Designing a minibinder against PTS sugar transporter subunit IIA from Erysipelotrichaceae

Target sequence: MRLFKRKQPDEKIKRMPDDAVCAPVTGEMIPASNIADPVFSTECMGQTIGFEPSNDTVVVPVNGTVTALFPSGHAFGVTTKEGNGFLVHIGIDTVNLQGKGFHPYIKQGDFVYAGQTAVKVDADFIRKQGYSMTTMLVVTEKAVDDYKVDYIDCGPVVSGQRINR

Starting binder: MKAKDLSKEEKEKIKEAFEKFKELFEKVLQERVDSGEFTPNKDYRELKDELTKEFRKSGLPEELLPRIAEAAFLDAHQKIIKKLMQ

This is the structural model for those sequences.
Amino acid sequence: MRLFKRKQPDEKIKRMPDDAVCAPVTGEMIPASNIADPVFSTECMGQTIGFEPSNDTVVVPVNGTVTALFPSGHAFGVTTKEGNGFLVHIGIDTVNLQGKGFHPYIKQGDFVYAGQTAVKVDADFIRKQGYSMTTMLVVTEKAVDDYKVDYIDCGPVVSGQRINR
Amino acid sequence: MKAKDLSKEEKEKIKEAFEKFKELFEKVLQERVDSGEFTPNKDYRELKDELTKEFRKSGLPEELLPRIAEAAFLDAHQKIIKKLMQ
């Protein structure tokens, strides 16, 4: 529905270029091969990078339209204006929590900006339920066949930090 | 189970199962859109049960079945929603 006014990003959020890909969490960026879920670590959904988060806020990784928000809030997708689709999946097996511990701040159909709050999580609760907080960023659709994110070296990142060269 | 614990053959079976069930999810979701039904997140639970039954025949470790089902649904759902927004 295009008639609803959307809140502009506040002036404290630095607007990133449309080709920026940003860390969705603060923590340790890890290669796909280090993800403890073989579906993500084999990258069958697309080019994948992982994160071990140290914070409780998951932010939008790219400027674009929210093309998926699952009712549980554990995963969301954003598609750039160019047509590159990105999925953020928060935790491993966390669909089984049925939304417990996840608080979405975005809605399907919204235009959103990199660094904008997407989902706040109760990471302590989620871990106490026995779930890993390992978070995945996946390129699920490419506007052109050879699209590939040129990620910086793995290591410490801050949420909203640009992670592509 | 971690990817490093899987043989090359098992990794290829994961990819094959993912693509097969992504196509099934895409078909079912498109049919529901064509009939006017517009609740794709509601559809996940119903479709997951069918996909899990199909995965049992694959010979993959049982712990992977729900993960493959979720990944295939997430991918198909995002594609269908993007198509509807165009």

All structures and outcomes here are computed predictions, and real binding may differ.

What follows from A to P at position 3, A to G at position 71 and I to L at position 81? Loop residue A3 touches the target's P38, while in helix 3, A71 meets target M45 and I81 meets target T67 and Q108.

Result: The design underperforms the starting binder in silico by a wide margin. P3 spreads over target A36 to P38, G71 nearly leaves M45, and L81 keeps the same partners. Binder D75 nears the target's E141, so repulsion may contribute.

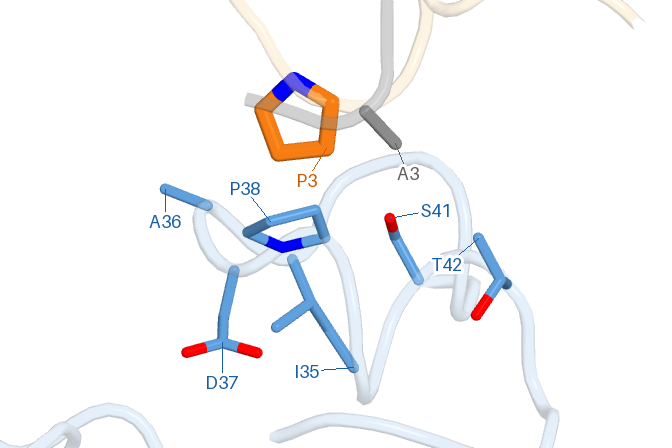
A to P at position 3 near target A36, D37 and P38, with the old side chain gray, the new orange and target residues blue. Each close-up shows one of several predicted models, with close polar atoms joined by dashes; a bond that most other predictions lack is treated as absent in the text.

How does the binder take K to E at position 2, E to K at position 19 and L to I at position 74? K2 grazes target P38, E19 in helix 1 has no steady partner, and L74 in helix 3 rests on target F70, A75 and L87.

Result: It underperforms badly in silico. Neither new charge makes steady contact, and I74 trades target A75 for M45. Its branching may fit poorly, though the contacts hardly explain such a drop.

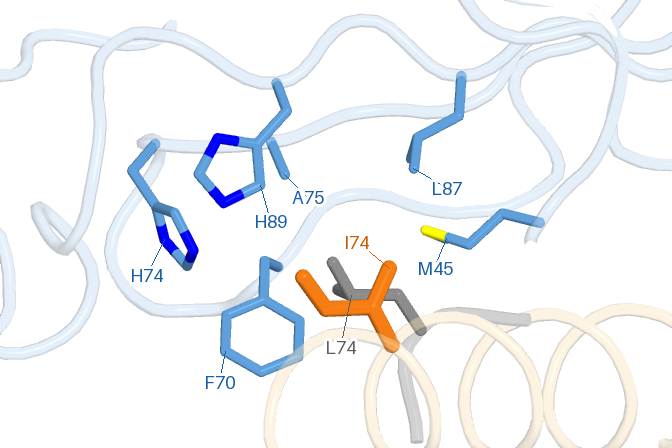
L to I at position 74, with target M45, F70, A75 and L87.

What about A to V at position 3, E to K at position 70 and H to L at position 77? A3 touches target P38. In helix 3, E70 hydrogen-bonds to target H74 and H89, and H77 brushes target A68 and Q108.

Result: This design greatly underperforms in silico and cannot be placed reliably on the target. Reversing the charge facing the histidines is a plausible cause.

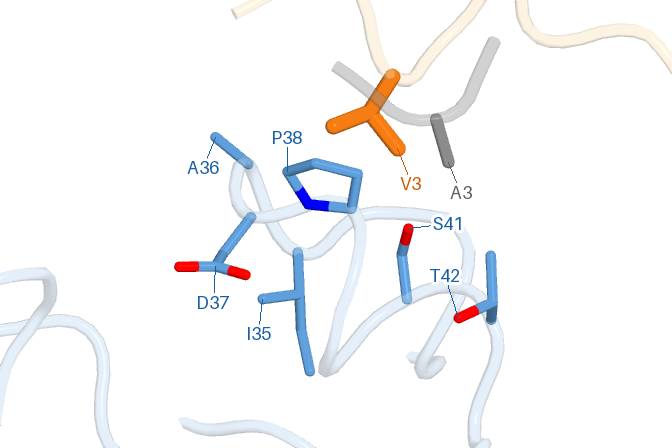
A to V at position 3, with target P38, S41 and T42.

Next, what comes of R to K at position 56, D to M at position 75 and Q to L at position 78? R56 in helix 2 lacks steady contact. In helix 3, D75 skims target M45 and T140, and Q78 hydrogen-bonds to target T67, T140 and the F86 backbone.

Result: The design outperforms the starting binder in silico and becomes the parent, carrying all three substitutions forward. K56 remains unengaged, M75 settles against target M45 and T140, and L78 against F70 and T140. This largely nonpolar patch probably favors greasy side chains, and removing D75 takes a negative charge away from target E141.

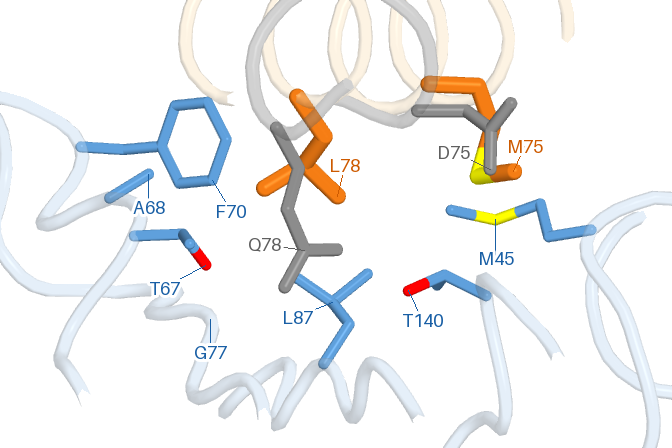
Q to L at position 78 and D to M at position 75, with target M45, F70 and T140.

How do K to E at position 2, K to R at position 11 and M to I at position 75 fare? K2 lies on target N34 and A36, K11 in helix 1 on target T42, and M75 on target M45 and T140.

Result: The design matches the parent in silico and is not kept. E2 only brushes A36, but R11 and I75 retain their partners, suggesting that similar chemistry suffices there.

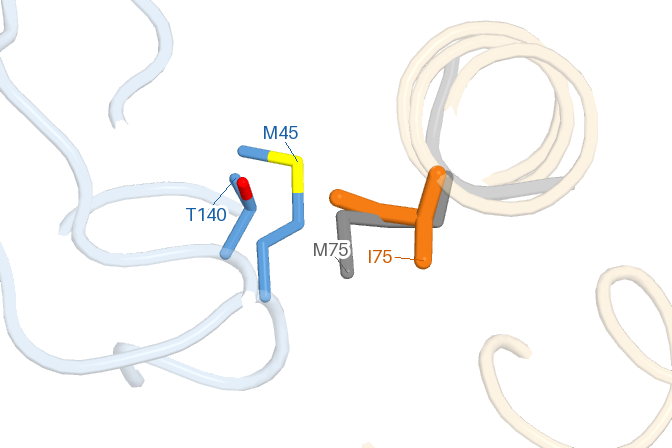
M to I at position 75, with target M45 and T140.

What happens with E to D at position 70, M to P at position 75 and I to V at position 81? E70 bonds to the target's histidines, M75 covers target M45 and T140, and I81 touches target Q108.

Result: In silico, the design falls far short of the parent. All three new residues barely reach the target. Aspartate seems too short for the hydrogen bonds, and proline may distort helix 3.

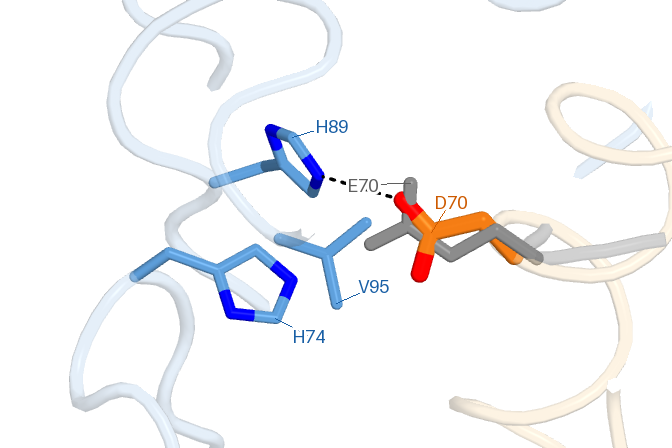
E to D at position 70, with target H74, H89 and V95.

How about L to Y at position 78, I to L at position 81 and M to K at position 85? Along helix 3, these residues meet the target's F70 and T140, Q108, and T67, respectively.

Result: The design underperforms in silico. Y78 hydrogen-bonds to target T79 and T140 but leaves F70, L81 adds A68, and K85 scarcely touches T67. The new bonds may not repay the lost nonpolar packing.

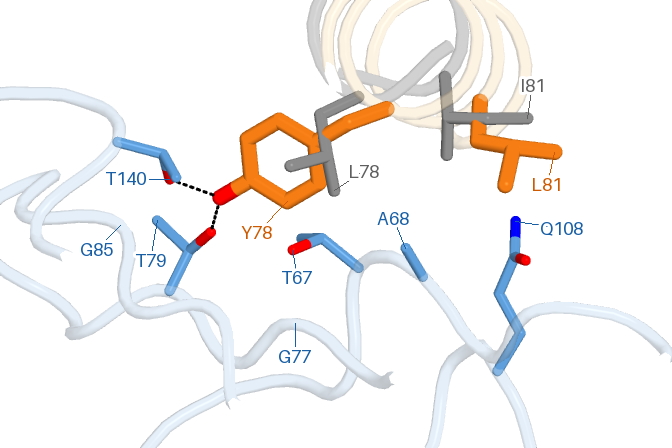
L to Y at position 78 and I to L at position 81, with target A68, T79, Q108 and T140.

What is the effect of A to T at position 3, K to L at position 15 and F to N at position 18? A3's backbone hydrogen-bonds to target S41. In helix 1, K15 grazes target T42 and C44, and F18 covers target C44 and M45.

Result: The parent outperforms this design in silico. T3 still bonds to S41 and L15 presses on C44, but N18 loses M45. A small polar residue probably replaces the ring poorly.

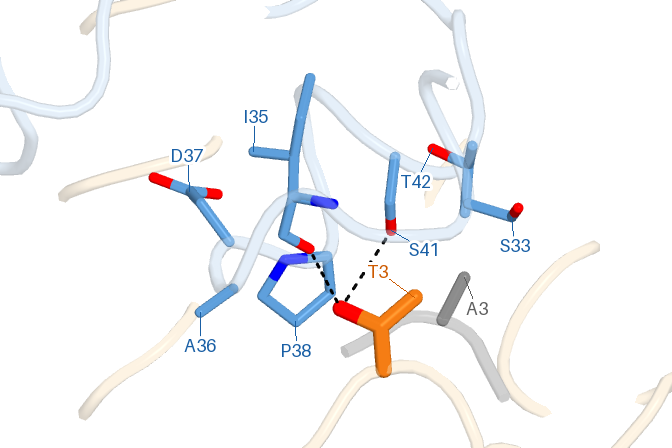
A to T at position 3, with target S41 and T42.

Consider R to S at position 67, L to W at position 74 and M to V at position 75. What follows, given that R67 in helix 3 forms salt bridges with target D37 and D93, L74 meets target M45 and F70, and M75 meets target M45 and T140?

Result: The design underperforms in silico. S67 loses the salt bridges, W74 keeps only F70, and V75 only M45. Any of these losses could matter.

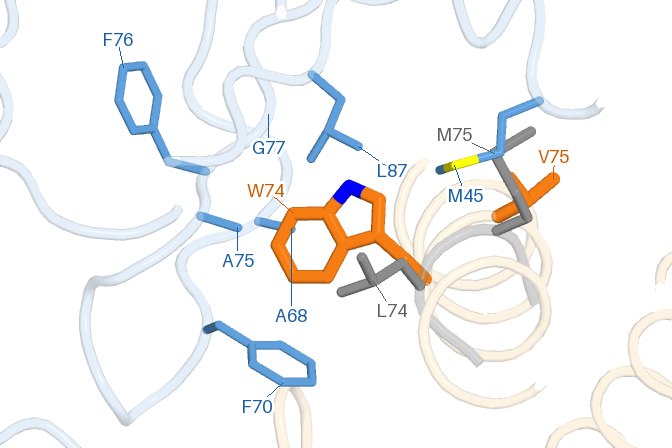
L to W at position 74 and M to V at position 75, with target M45, F70 and L87.

What comes of I to L at position 14, N to I at position 41 and A to G at position 71? I14 in helix 1 skims target P38, V39 and T42, loop residue N41 touches target P71, and A71 rests on target M45.

Result: This design outperforms the parent in silico and replaces it, with all three substitutions kept. L14 sits against P38, while I41 and G71 make little or no contact. Binder F18 gains target V39 and binder R45 hydrogen-bonds to target N96, so the helices may seat better. G71 also appeared in a much poorer design, so its effect is unclear.

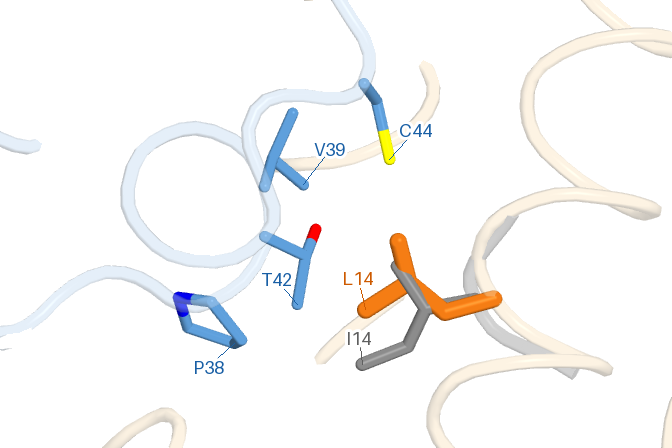
I to L at position 14, with target P38, V39 and T42.

How does the binder respond to L to Y at position 14, M to F at position 75 and L to M at position 78? L14 touches target P38, M75 meets target M45 and T140, and L78 now nestles among target T67, F70, L87 and T140.

Result: It underperforms sharply in silico. Y14 keeps P38, but F75 loses M45 and M78 shifts toward A68 and G77. Shape appears to matter alongside hydrophobicity.

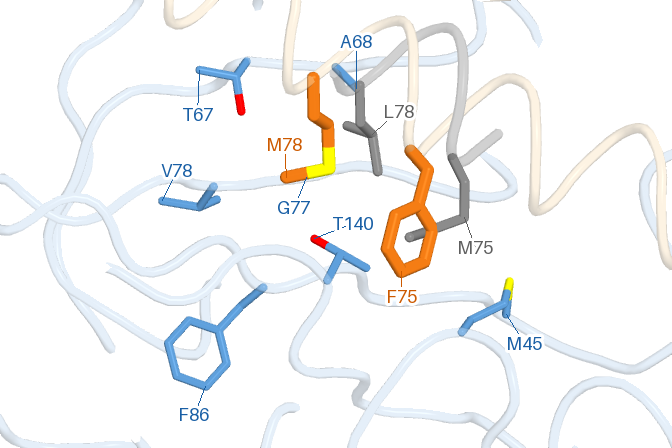
L to M at position 78 and M to F at position 75, with target M45, T67, A68 and T140.

What about R to N at position 67, F to N at position 73 and K to H at position 82? In helix 3, R67 pairs with target D37 and D93, F73 lies on target F70, and K82 forms a salt bridge with target E141.

Result: The two designs are about level in silico, and the parent stays. N67 hydrogen-bonds to both aspartates, perhaps standing in for the salt bridges. N73 and H82 lose steady contact, suggesting those contacts are dispensable here.

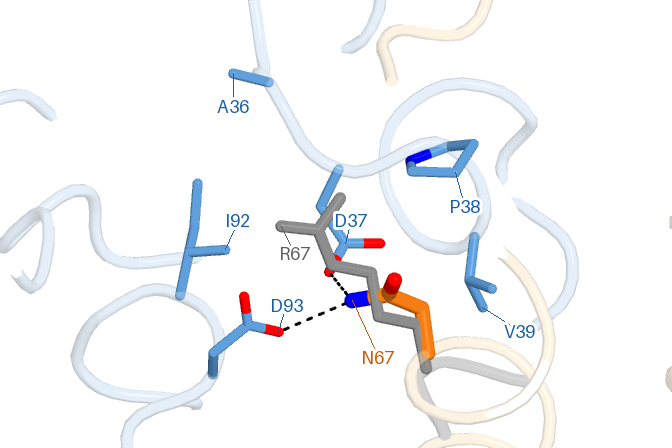
R to N at position 67, with target D37 and D93.

What follows from A to I at position 3, K to T at position 15 and E to M at position 70? A3 touches target S41, K15 brushes target T42 and C44, and E70 bonds to target H74 and H89 beside V95.

Result: The design underperforms heavily in silico. I3 moves to target P38, T15 grazes C44, and M70 keeps only V95. Losing the histidine bonds is again a likely cost.

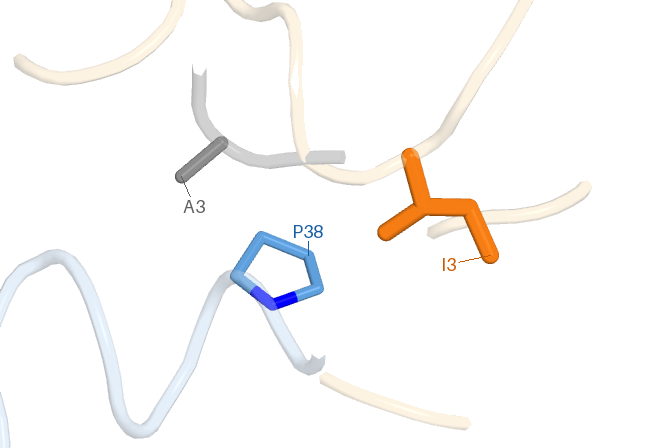
A to I at position 3 near target P38, with the old binder laid onto the new pose.

How do F to I at position 18, R to H at position 67 and L to I at position 78 fare? F18 spans target V39, C44 and M45, R67 pairs with the target's aspartates, and L78 sits among target T67, F70, L87 and T140.

Result: In silico, the parent far outperforms this design. I18 retains only C44, H67 bonds to D37 but not D93, and I78 meets just G77 and L87. The isoleucines probably cover their patches less well.

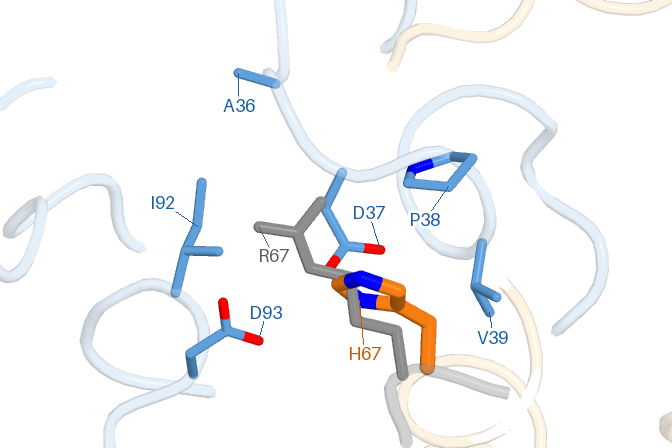
R to H at position 67, with target D37, P38, V39 and D93.

What happens with F to L at position 18, G to D at position 71 and M to I at position 75? F18 spans target V39, C44 and M45, G71 barely reaches target M45, and M75 meets target M45 and T140.

Result: A large drop follows in silico. L18 loses V39, while I75, tolerated earlier, keeps its partners. D71 presses against target V39, F40 and M45 near D37, probably burying a charge beside a like one.

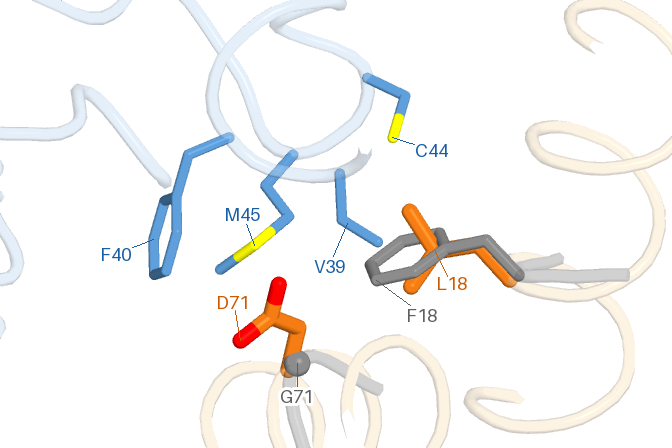
F to L at position 18 and G to D at position 71, with target V39, F40, C44 and M45.

What is the effect of F to W at position 18, R to N at position 45 and E to P at position 70? F18 covers target V39, C44 and M45, R45 in helix 2 bonds to target N96, and E70 to the target's histidines.

Result: The design underperforms severely in silico. W18 gains a hydrogen bond to the C44 backbone but loses V39, and N45 and P70 disengage. Proline removes the carboxylate and may also bend the helix.

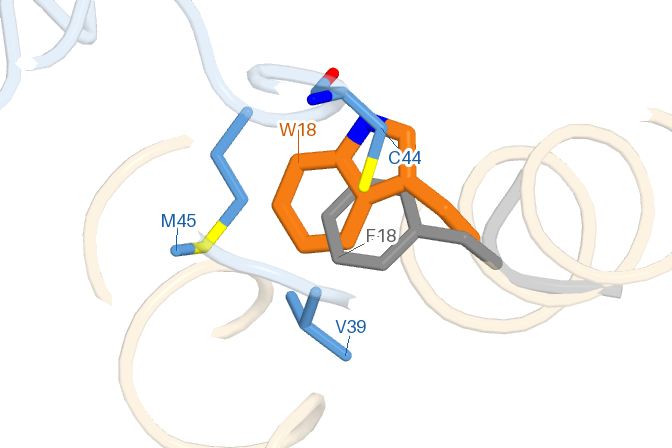
F to W at position 18, with target V39, C44 and M45.

How about L to F at position 14, K to N at position 82 and M to W at position 85? L14 touches target P38, K82 pairs with target E141, and M85 rests on target T67.

Result: This design greatly underperforms the parent in silico. N82 loses the salt bridge and W85 shifts to target G109. F14 reaches target V39 as binder F18 and I68 lose it, hinting at crowding.

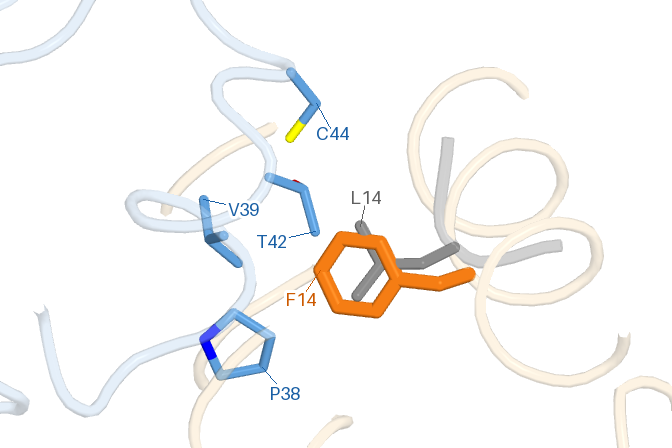
L to F at position 14, with target P38, V39 and T42.

The best design carries L14, I41, K56, G71, M75 and L78, and far outperforms the starting binder in silico: MKAKDLSKEEKEKLKEAFEKFKELFEKVLQERVDSGEFTPIKDYRELKDELTKEFKKSGLPEELLPRIAEGAFLMAHLKIIKKLMQ

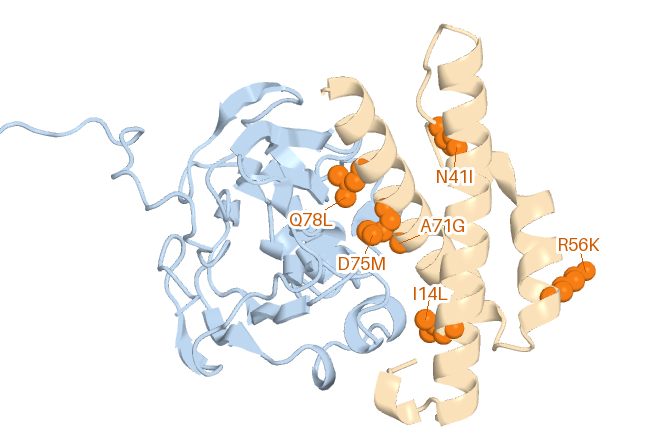
The final complex, with the target pale blue, the binder pale orange and side chains that differ from the start as orange spheres.

The predictions favor a nonpolar face on helix 3: L74 against target F70, M or I at 75 against target M45 and T140, and L78 among target T67, F70, L87 and T140. From helix 1, they favor L14 and F18 over the target's P38, V39, C44 and M45. Polar anchors complete the interface, with E70 reaching target H74 and H89, and R or N at 67 engaging both D37 and D93 on the target. Binder F73 and K82 look more negotiable.

The predictions disfavor replacing E70 or F18, acids at 71 or 75, proline within helix 3, and aromatic rings at 14, 75 or 78. Since substitutions always came in groups, each preference remains an inference.